# Refining a minibinder against the damage-inducible protein DinB

Target, DinB from Bacillales: MYRVAEDFVKDWAISSKGALKVMQAIPDDKMHIAIVDEHNSLGWLSWHLVSVAGAFGHFAGLQIPGPGPDMPQPETMAGIIEKYEMVREAYKKEAAALTEEQLLEEVPAFGGMMKRGELLGKVISHQTHHIGQMTVLLRQAGLAVPPVMGPTKEMQ

Starting binder, 68 residues: SKRYKGTEDPENRAIHLSWAEFLWRQAKKSGRDDLAEELESLIEGFEESAGDEAIAKLVSKVIALLAQ

Co-folded model of the target and the binder:
């Protein structure tokens, strides 16, 4: 639950930078890597982060240029990263303008009404969950795992 | 102070519906007839009403499914 816009903007900067670092660690020929063929791949998870951040931003009443549900996944990580950077910058601008009163305003969510600041908390939690999945897939693929929250083995 | 658009805004309504219809198509493809029927009912209620209750029901279901 965010009650102050600066608290969300700080967390968003950290979380979205972590997402970018993980996406940047994926070579195009490894976008298909998944636990098994039927499960979500690194490319799919990357595009899912872009898509859900866009959708949840709109549900929170922010003007976020996220892809619609039927927009095809880009064929390259550069295409995915470009769209995510647009989403990342839009969140920074839109969230920084929120007042404490606006963060306490209720929006429809999760079987009822939820405060805008609580829905924005769900954006952070959702990204953290999938970044964790992606770092495991990177290691399984023999790729370097970037510093998302702190130093990695690769930096030592 | 209504600087941020709500679900009554035509653009936001279109975005909510596009995600709900996408999830409905996915439910049908997956053979989840129970979920598809629930989404159909929620879409109909949302299209027939701008009231807070109908909006809350649709958006809540969409958010819960997308968060998975």
């Amino acid at each position: 639950m965010y009650r102050v816009a600066e608290d969300f903007v700080k967390d968003w900067a950290i979380s979205s930078k972590g997402a970018l670092k993980v996406m940047q660690a994926i070579p195009d020929d490894k976008m298909h890597i998944a636990i098994v063929d039927e499960h979500n791949s690194l490319g799919w998870l990357s595009w899912h982060l872009v898509s859900v951040a866009g959708a949840f931003g709109h549900f929170a009443g922010l003007q976020i240029p996220g892809p619609g549900p039927d927009m095809p996944q880009p064929e390259t990580m550069a295409g995915i990263i470009e769209k995510y950077e647009m989403v990342r910058e839009a969140y920074k601008k839109e969230a920084a303008a929120l007042t404490e009163e606006q963060l306490l305003e209720e929006v429809p969510a999760f079987g009822g009404m939820m405060k805008r600041g609580e829905l924005l908390g769900k954006v952070i939690s959702h990204q953290t969950h999938h970044i964790g999945q992606m770092t495991v897939l990177l290691r399984q693929a023999g790729l370097a795992v970037p510093p998302v929250m702190g130093p990695t083995k690769e930096m030592q | 102070s209504k600087r941020y658009k709500g679900t009554e805004d035509p653009e936001n309504r279109a975005i909510h519906l596009s995600w709900a219809e996408f999830l409905w198509r996915q439910a049908k493809k997956s053979g989840r007839d129970d979920l598809a029927e629930e989404l159909e009912s929620l879409i109909e209620g949302f299209e027939e009403s701008a009231g807070d209750e109908a909006i809350a029901k649709l958006v809540s279901k969409v958010i819960a499914l997308l968060a998975q």

The site on DinB is largely nonpolar. A helix presents A55, F56, H58 and F59, flanked by a loop carrying P69 and D70 and by the stretch from E105 to M113, which includes P108 and F110. The starting binder lays its second helix along H58, F59 and P69, with its own W19 in the middle. Its fourth helix sets I63 among the target's F56, F59 and F110, while its first helix reaches the edge of the site near G61.

All structures and outcomes here are computed predictions, untested by experiment. Replacements always refer to the binder, and each round is compared with the working design, the best one so far.

## Round 1: E11A, F22N, L66A

Together, E11A, F22N and L66A give a poorer predicted binder. The variant has no reliable placement on DinB, so we can only read the old contacts. Binder F22 lies against target P69, binder L66 covers target F56 and F59, and E11 has no lasting partner. Giving up nonpolar surface at both 22 and 66 is a plausible cause, though the replacements cannot be separated.

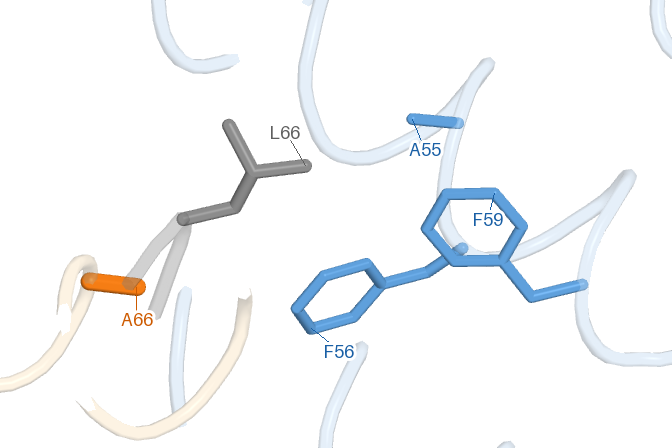
L66A near target A55, F56 and F59, overlaid on the earlier pose, with the old side chain gray, the new one orange and target residues blue. In every panel, a dashed line is a polar contact in that particular model; the text goes by what most predictions agree on, which may be fewer bonds.

## Round 2: A64L

With A64L alone, the modelled interaction gets much weaker. The alanine sits against target F110, and leucine might seem a natural partner for that ring, yet the variant finds no dependable binding position. Perhaps a branched, nonpolar side chain fits badly here. We keep the starting design.

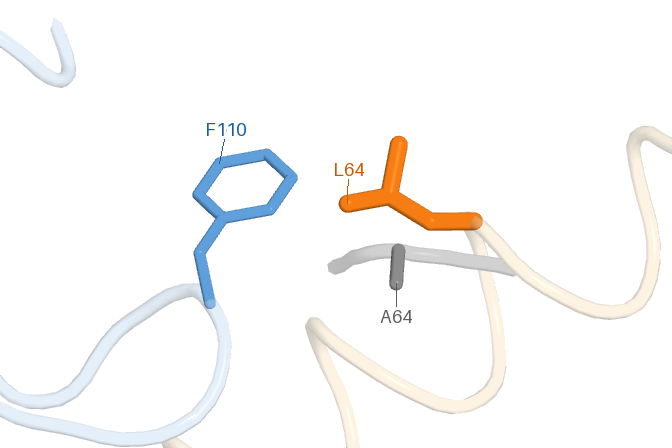
A64L beside target F110, overlaid on the earlier pose.

## Round 3: E11K, I15A, F22L

The combination of E11K, I15A and F22L is computed to be unfavorable. Again the binder's placement is uncertain. Alanine removes most of the side chain that binder I15 rests on target H58, and leucine lacks the flat face that F22 offers target P69. Either could matter, as could the charge reversal at 11.

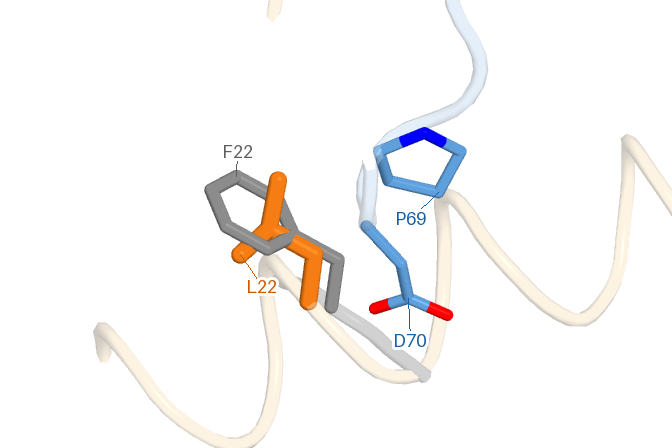
F22L with target P69 and D70.

## Round 4: T7A

T7A leaves predicted binding about where it was. The threonine's contact with target P108 disappears. Elsewhere, binder N12 meets target H58, and binder V59 picks up target F59 as binder L66 lets go of it. The threonine appears dispensable, but alanine offers no advantage and is not kept.

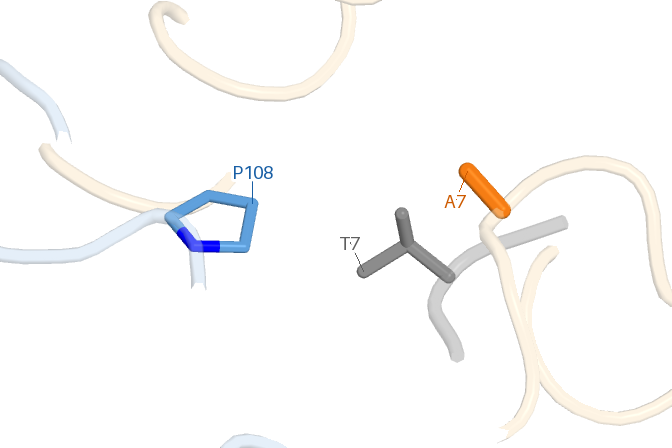
T7A next to target P108.

## Round 5: S18R, F22Y, V62I

S18R, F22Y and V62I are computed to be roughly neutral as a set. Binder Y22 still lies on target P69 and I62 on target F59, as we might expect of conservative replacements. R18 only grazes target P69 and D70, forming no salt bridge despite the nearby acid. The working design is unchanged.

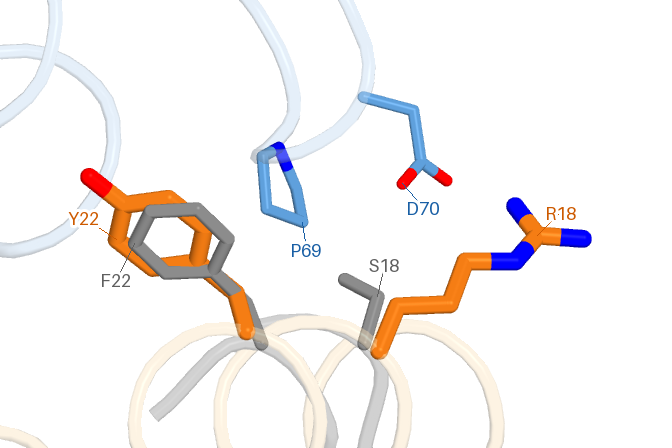
S18R and F22Y near target P69 and D70.

## Round 6: E11G, F22T, A56F

A variant carrying E11G, F22T and A56F is expected to be a weaker binder. The new phenylalanine makes fuller contact with target P108 and M113 than alanine does, and T22 still reaches target P69. However, binder Y4 loses target G61 and binder L66 loses target F59. Glycine and threonine are both poor helix formers, so a less stable second helix may outweigh the added packing.

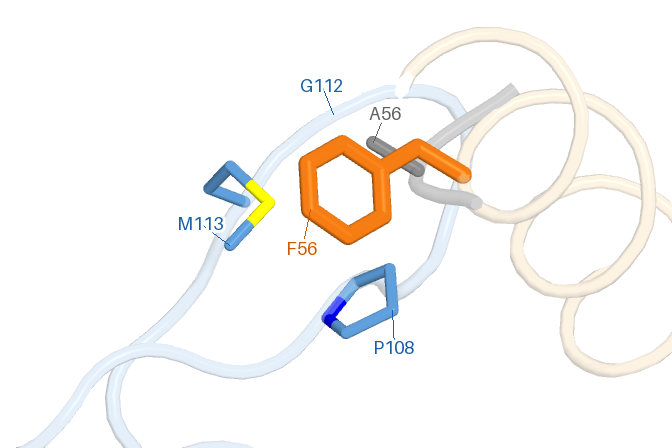
A56F with target P108, G112 and M113.

## Round 7: T7Y

T7Y makes a better predicted binder. Tyrosine keeps the contact with target P108, and an aromatic face generally suits a proline ring. The neighborhood adjusts too: binder N12 reaches target H58, while binder S60 meets target P108 and trades its hydrogen bonds to the backbone of target G111 and G112 for a main-chain bond with F110. The gain may come from the ring or from this reseating. T7Y enters the working design.

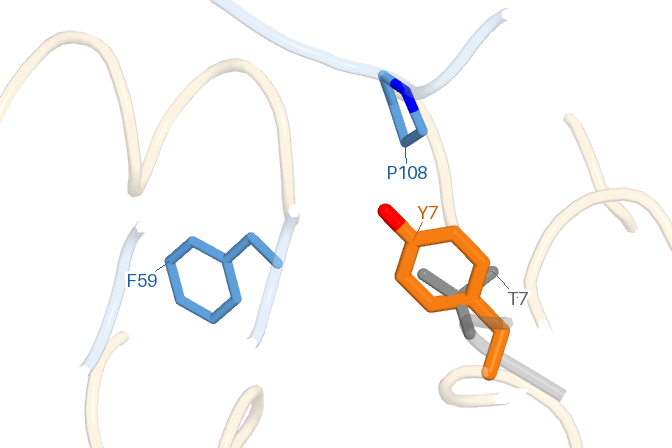
T7Y near target F59 and P108.

## Round 8: R3Y, G6Q, A64E

The modelled interaction gets stronger with R3Y, G6Q and A64E, and all are carried forward. Where arginine has no persistent contact, binder Y3 nestles among target F59, V107 and P108. It hydrogen-bonds to the backbone of F59, and its own backbone bonds to target E105. Binder Y7 leaves P108 as Y3 arrives.

Q6 brushes target H58, F59 and G61, and E64 keeps the contact with target F110, so position 64 can hold more than an alanine. Y3 is the most conspicuous change, but this round cannot assign it the credit.

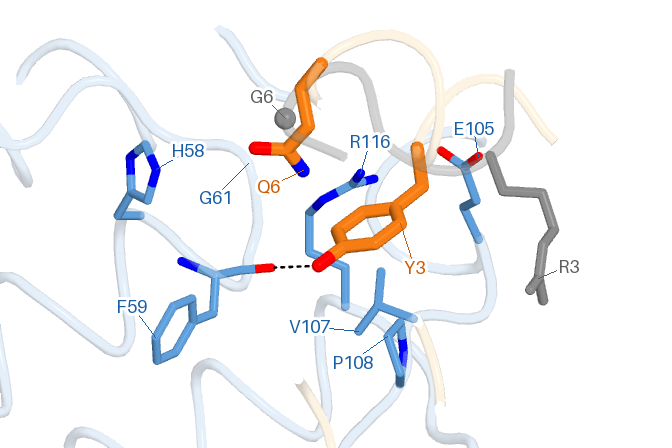
R3Y and G6Q among target H58, F59, G61, E105, V107 and P108.

## Round 9: K2E, W24V, S60G

Predicted binding hardly moves with K2E, W24V and S60G. Position 2 bonds to target E105 through its backbone, which glutamate does as well as lysine, and position 24 stays out of the interface. Glycine at 60 gives up the serine's packing around target P108 and A109, but adds a main-chain hydrogen bond to G111 alongside the one to F110. The set is not adopted.

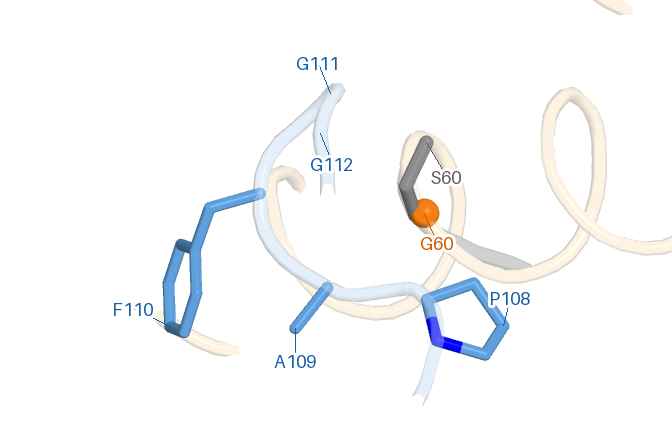
S60G against the target stretch from P108 to G112.

## Round 10: Y3W, S18D, R25Y

Y3W, S18D and R25Y yield a poorer predicted binder. Tryptophan keeps target V107 and P108 and reaches M113, but loses both the packing and the hydrogen bond with target F59. Binder W19 and V59 also come away from that ring. Meanwhile R25Y removes the salt bridge to target D70, and D18, still on target P69, brings a negative charge near that same acid. Both ends of the site offer a plausible explanation.

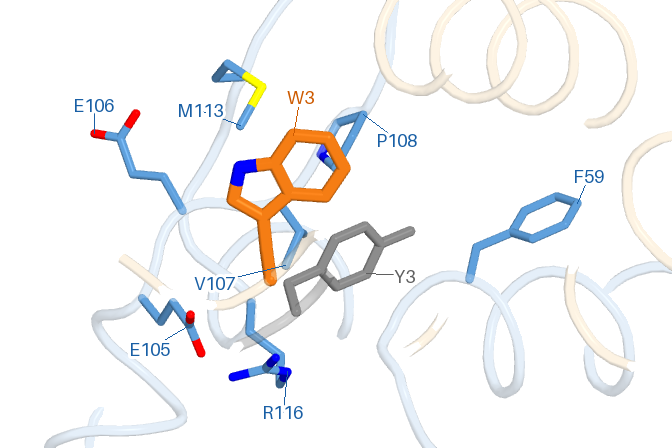
Y3W with target F59, E105, V107, P108 and M113.

## Round 11: N12L, W19A, L66S

N12L, W19A and L66S are computed to be strongly unfavorable together. The model can no longer place the binder with any assurance. Binder W19 spans target A55, F59, G68 and P69, a surface alanine cannot cover, which makes it the natural suspect. But L66S also strips a nonpolar partner from target F56, and N12L changes a neighbor of target H58.

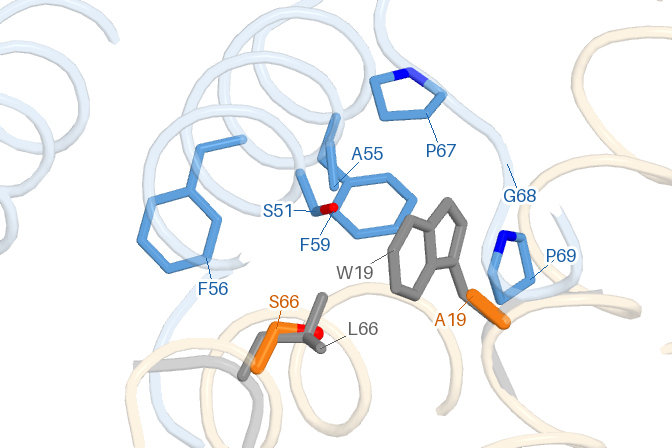
W19A and L66S overlaid on the earlier pose, near target A55, F56, F59, G68 and P69.

## Round 12: K2E, H16N, S60G

With K2E, H16N and S60G, we get a much better predicted binder, which becomes the working design. Binder N16 keeps the hydrogen bond to target H58 while shedding the histidine's packing against H58 and F59. G60 again pairs with the backbone of target F110 and G111, and E2 now only skims target E105.

Round 9 differs only in having W24V in place of H16N. Either asparagine helps, perhaps by supplying the hydrogen bond with less crowding, or the loss of W24 masked a benefit of the shared replacements. Both could be true.

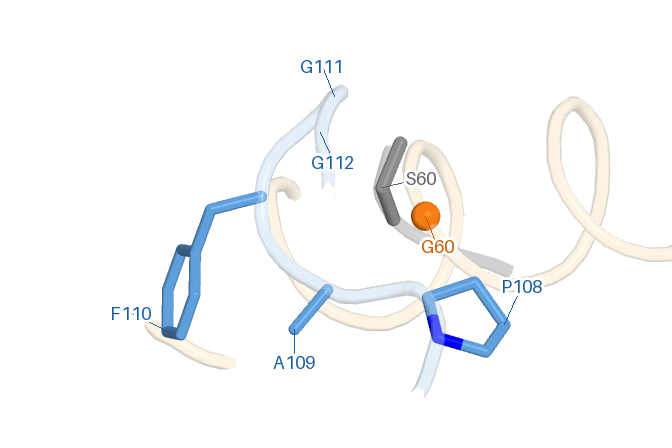
S60G alongside target P108, A109, F110, G111 and G112.

## Round 13: E2L

E2L is expected to be a far weaker binder. Both side chains make only slight contact with target E105, so the local picture explains little. Further away, binder Y3 loses its hydrogen bond to the backbone of target F59, and binder G60 its bond to target G111. A nonpolar residue here may unsettle how the binder's N-terminus sits.

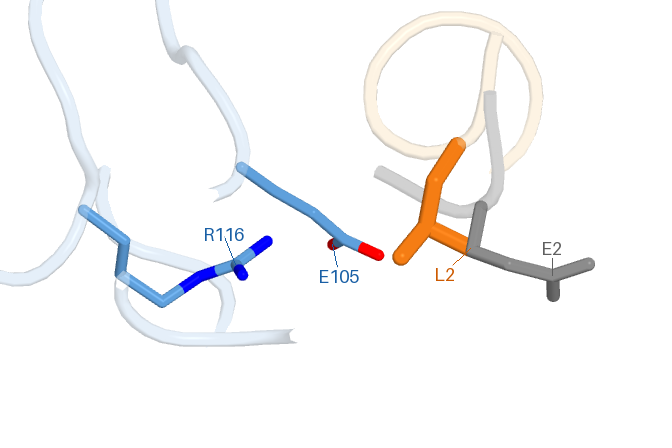
E2L near target E105 and R116.

## Round 14: E2R, Y3F, F22Y

The modelled interaction weakens sharply with E2R, Y3F and F22Y. Binder F3 abandons the tyrosine's site and lies against target G61, L98, Q102 and R116. R2 has no regular partner, and although binder Q6 gains a hydrogen bond to the backbone of target H58, binder G60 loses its bond to target G111.

Y22 stays on target P69 and was tolerated in the round 5 set, so suspicion falls on the N-terminus. The hydroxyl of Y3 may be what locates the ring, but E2R confounds that reading.

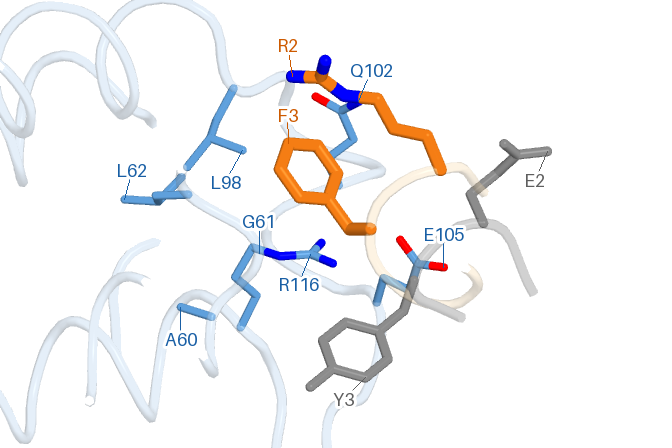
Y3F and E2R with target G61, L98, Q102, E105 and R116.

## Round 15: Q6T

On its own, Q6T gives a much poorer predicted binder. Glutamine touches target H58 and G61 only lightly, and threonine loses even that. So small a contact hardly explains the outcome; the beta-branched threonine may disturb the first helix, which carries Y3.

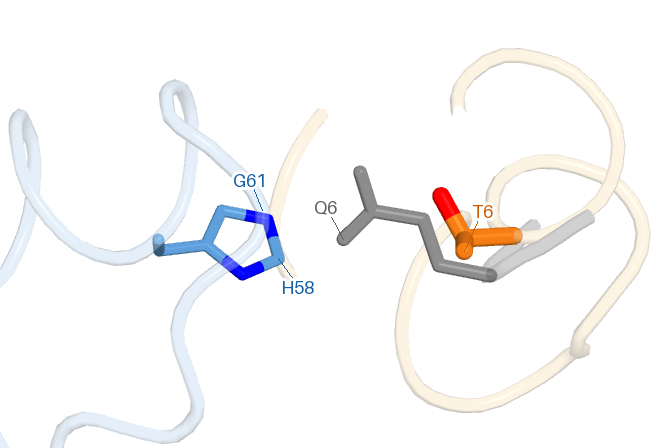
Q6T beside target H58 and G61.

## Round 16: V59Y

V59Y is computed to be highly unfavorable. Valine and tyrosine contact the same target residues, F59 and P108, so the contacts do not show why. One possibility is that the space between them suits a compact side chain and a ring strains the fit.

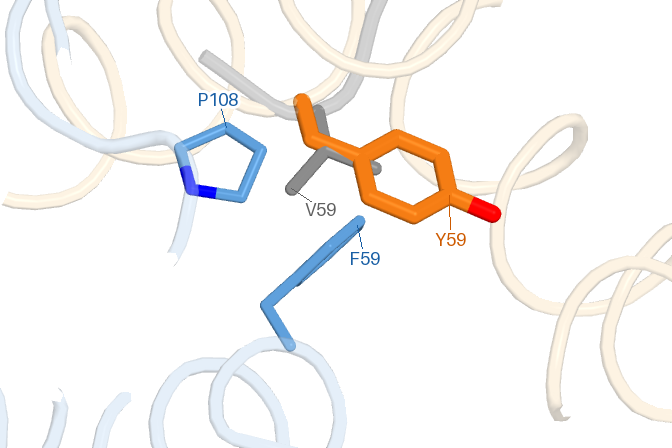
Binder V59Y with target F59 and P108.

## Round 17: Y7S, W19Y, V59E

Y7S, W19Y and V59E together make the modelled interaction much weaker. Binder Y19 retains the tryptophan's partners and adds target G68, while S7 loses the tyrosine's glancing contact with target H58 and F59. Binder E59 loses target P108 and puts a charge against target F59, probably a costly setting for a carboxylate. The hydrogen bonds from binder S1 to target E105 and binder G60 to target G111 also go, as does binder S18's contact with target P69. No single replacement can be blamed.

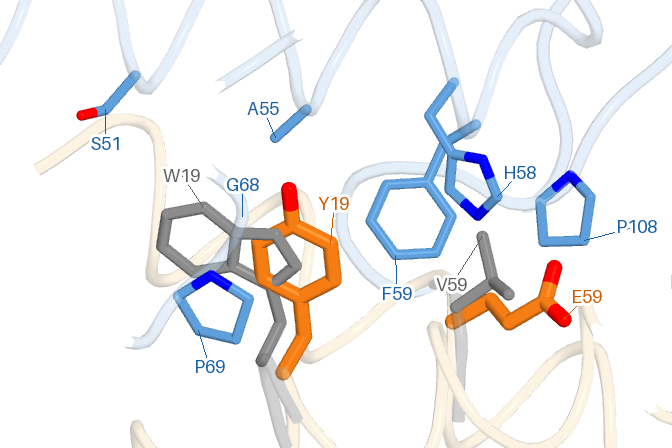
W19Y and V59E among target A55, F59, G68, P69 and P108.

## Round 18: E64R

E64R makes little difference to predicted binding, and glutamate stays. Arginine keeps the contact with target F110 and adds a hydrogen bond to its backbone, without evident reward. Since either charge serves, while leucine fared badly in the starting design, long side chains here may need a polar tip that can face solvent.

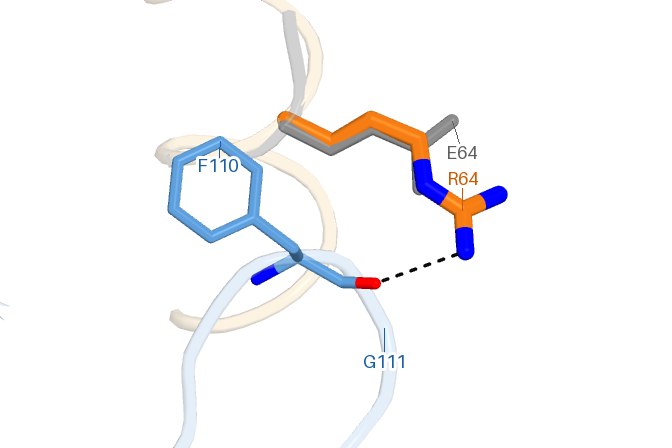
E64R next to target F110 and G111.

## Round 19: I15E

I15E is expected to bind far more weakly. Glutamate still meets target H58, but gains no hydrogen bond or salt bridge, and binder L66 loses target F56. This face of the histidine seems to prefer nonpolar cover, and a charge that sheds water without finding a partner is generally costly.

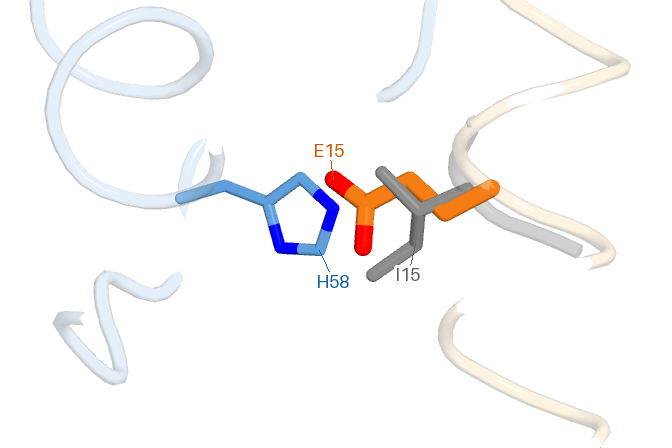
I15E against target H58.

## The resulting design

The best design overall is the one from round 12: SEYYKQYEDPENRAINLSWAEFLWRQAKKSGRDDLAEELESLIEGFEESAGDEAIAKLVGKVIELLAQ

It carries K2E, R3Y, G6Q, T7Y, H16N, S60G and A64E. It is a much better predicted binder than the start, and its interface is modelled with confidence.

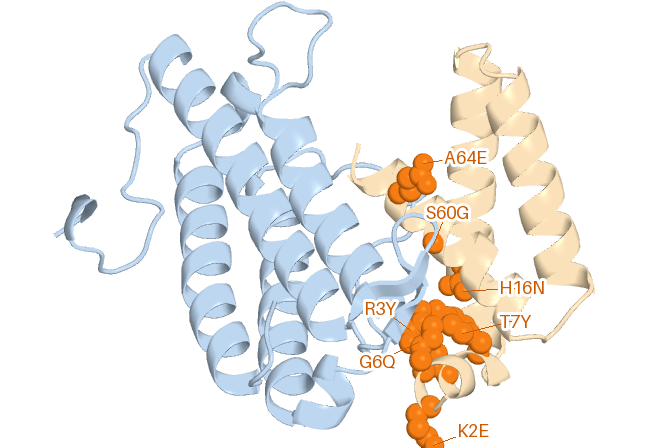
The final complex, with the target pale blue, the binder pale orange and side chains that differ from the start as orange spheres.

## What DinB wants from a binder

The predictions favor a nonpolar core around target F56 and F59, supplied by binder W19, V59, V62, I63 and L66. Position 59 does best as a compact hydrophobic residue; the roles of V62 and I63 are inferred mainly from their contacts. At target H58, the favored arrangement is a nonpolar I15 beside a small hydrogen-bonding N16. An aromatic residue at binder 22 covers target P69, with binder R25 pairing with target D70.

On the other flank, the models favor binder Y3, which both packs among target F59, V107 and P108 and bonds to the backbone of F59, accompanied by E2, Q6 and Y7. Binder G60 lies main chain to main chain with target F110 and G111, and position 64 accepts a long side chain of either charge.

The predictions argue against leucine at binder 2 or 64, threonine at 6, glutamate at 15 and tyrosine at 59. Less directly, they discourage shrinking W19, F22 or L66, or exchanging Y3 for another aromatic residue. Even lightly contacting positions near the N-terminus deserve care, and an extra contact does not by itself make a better predicted binder.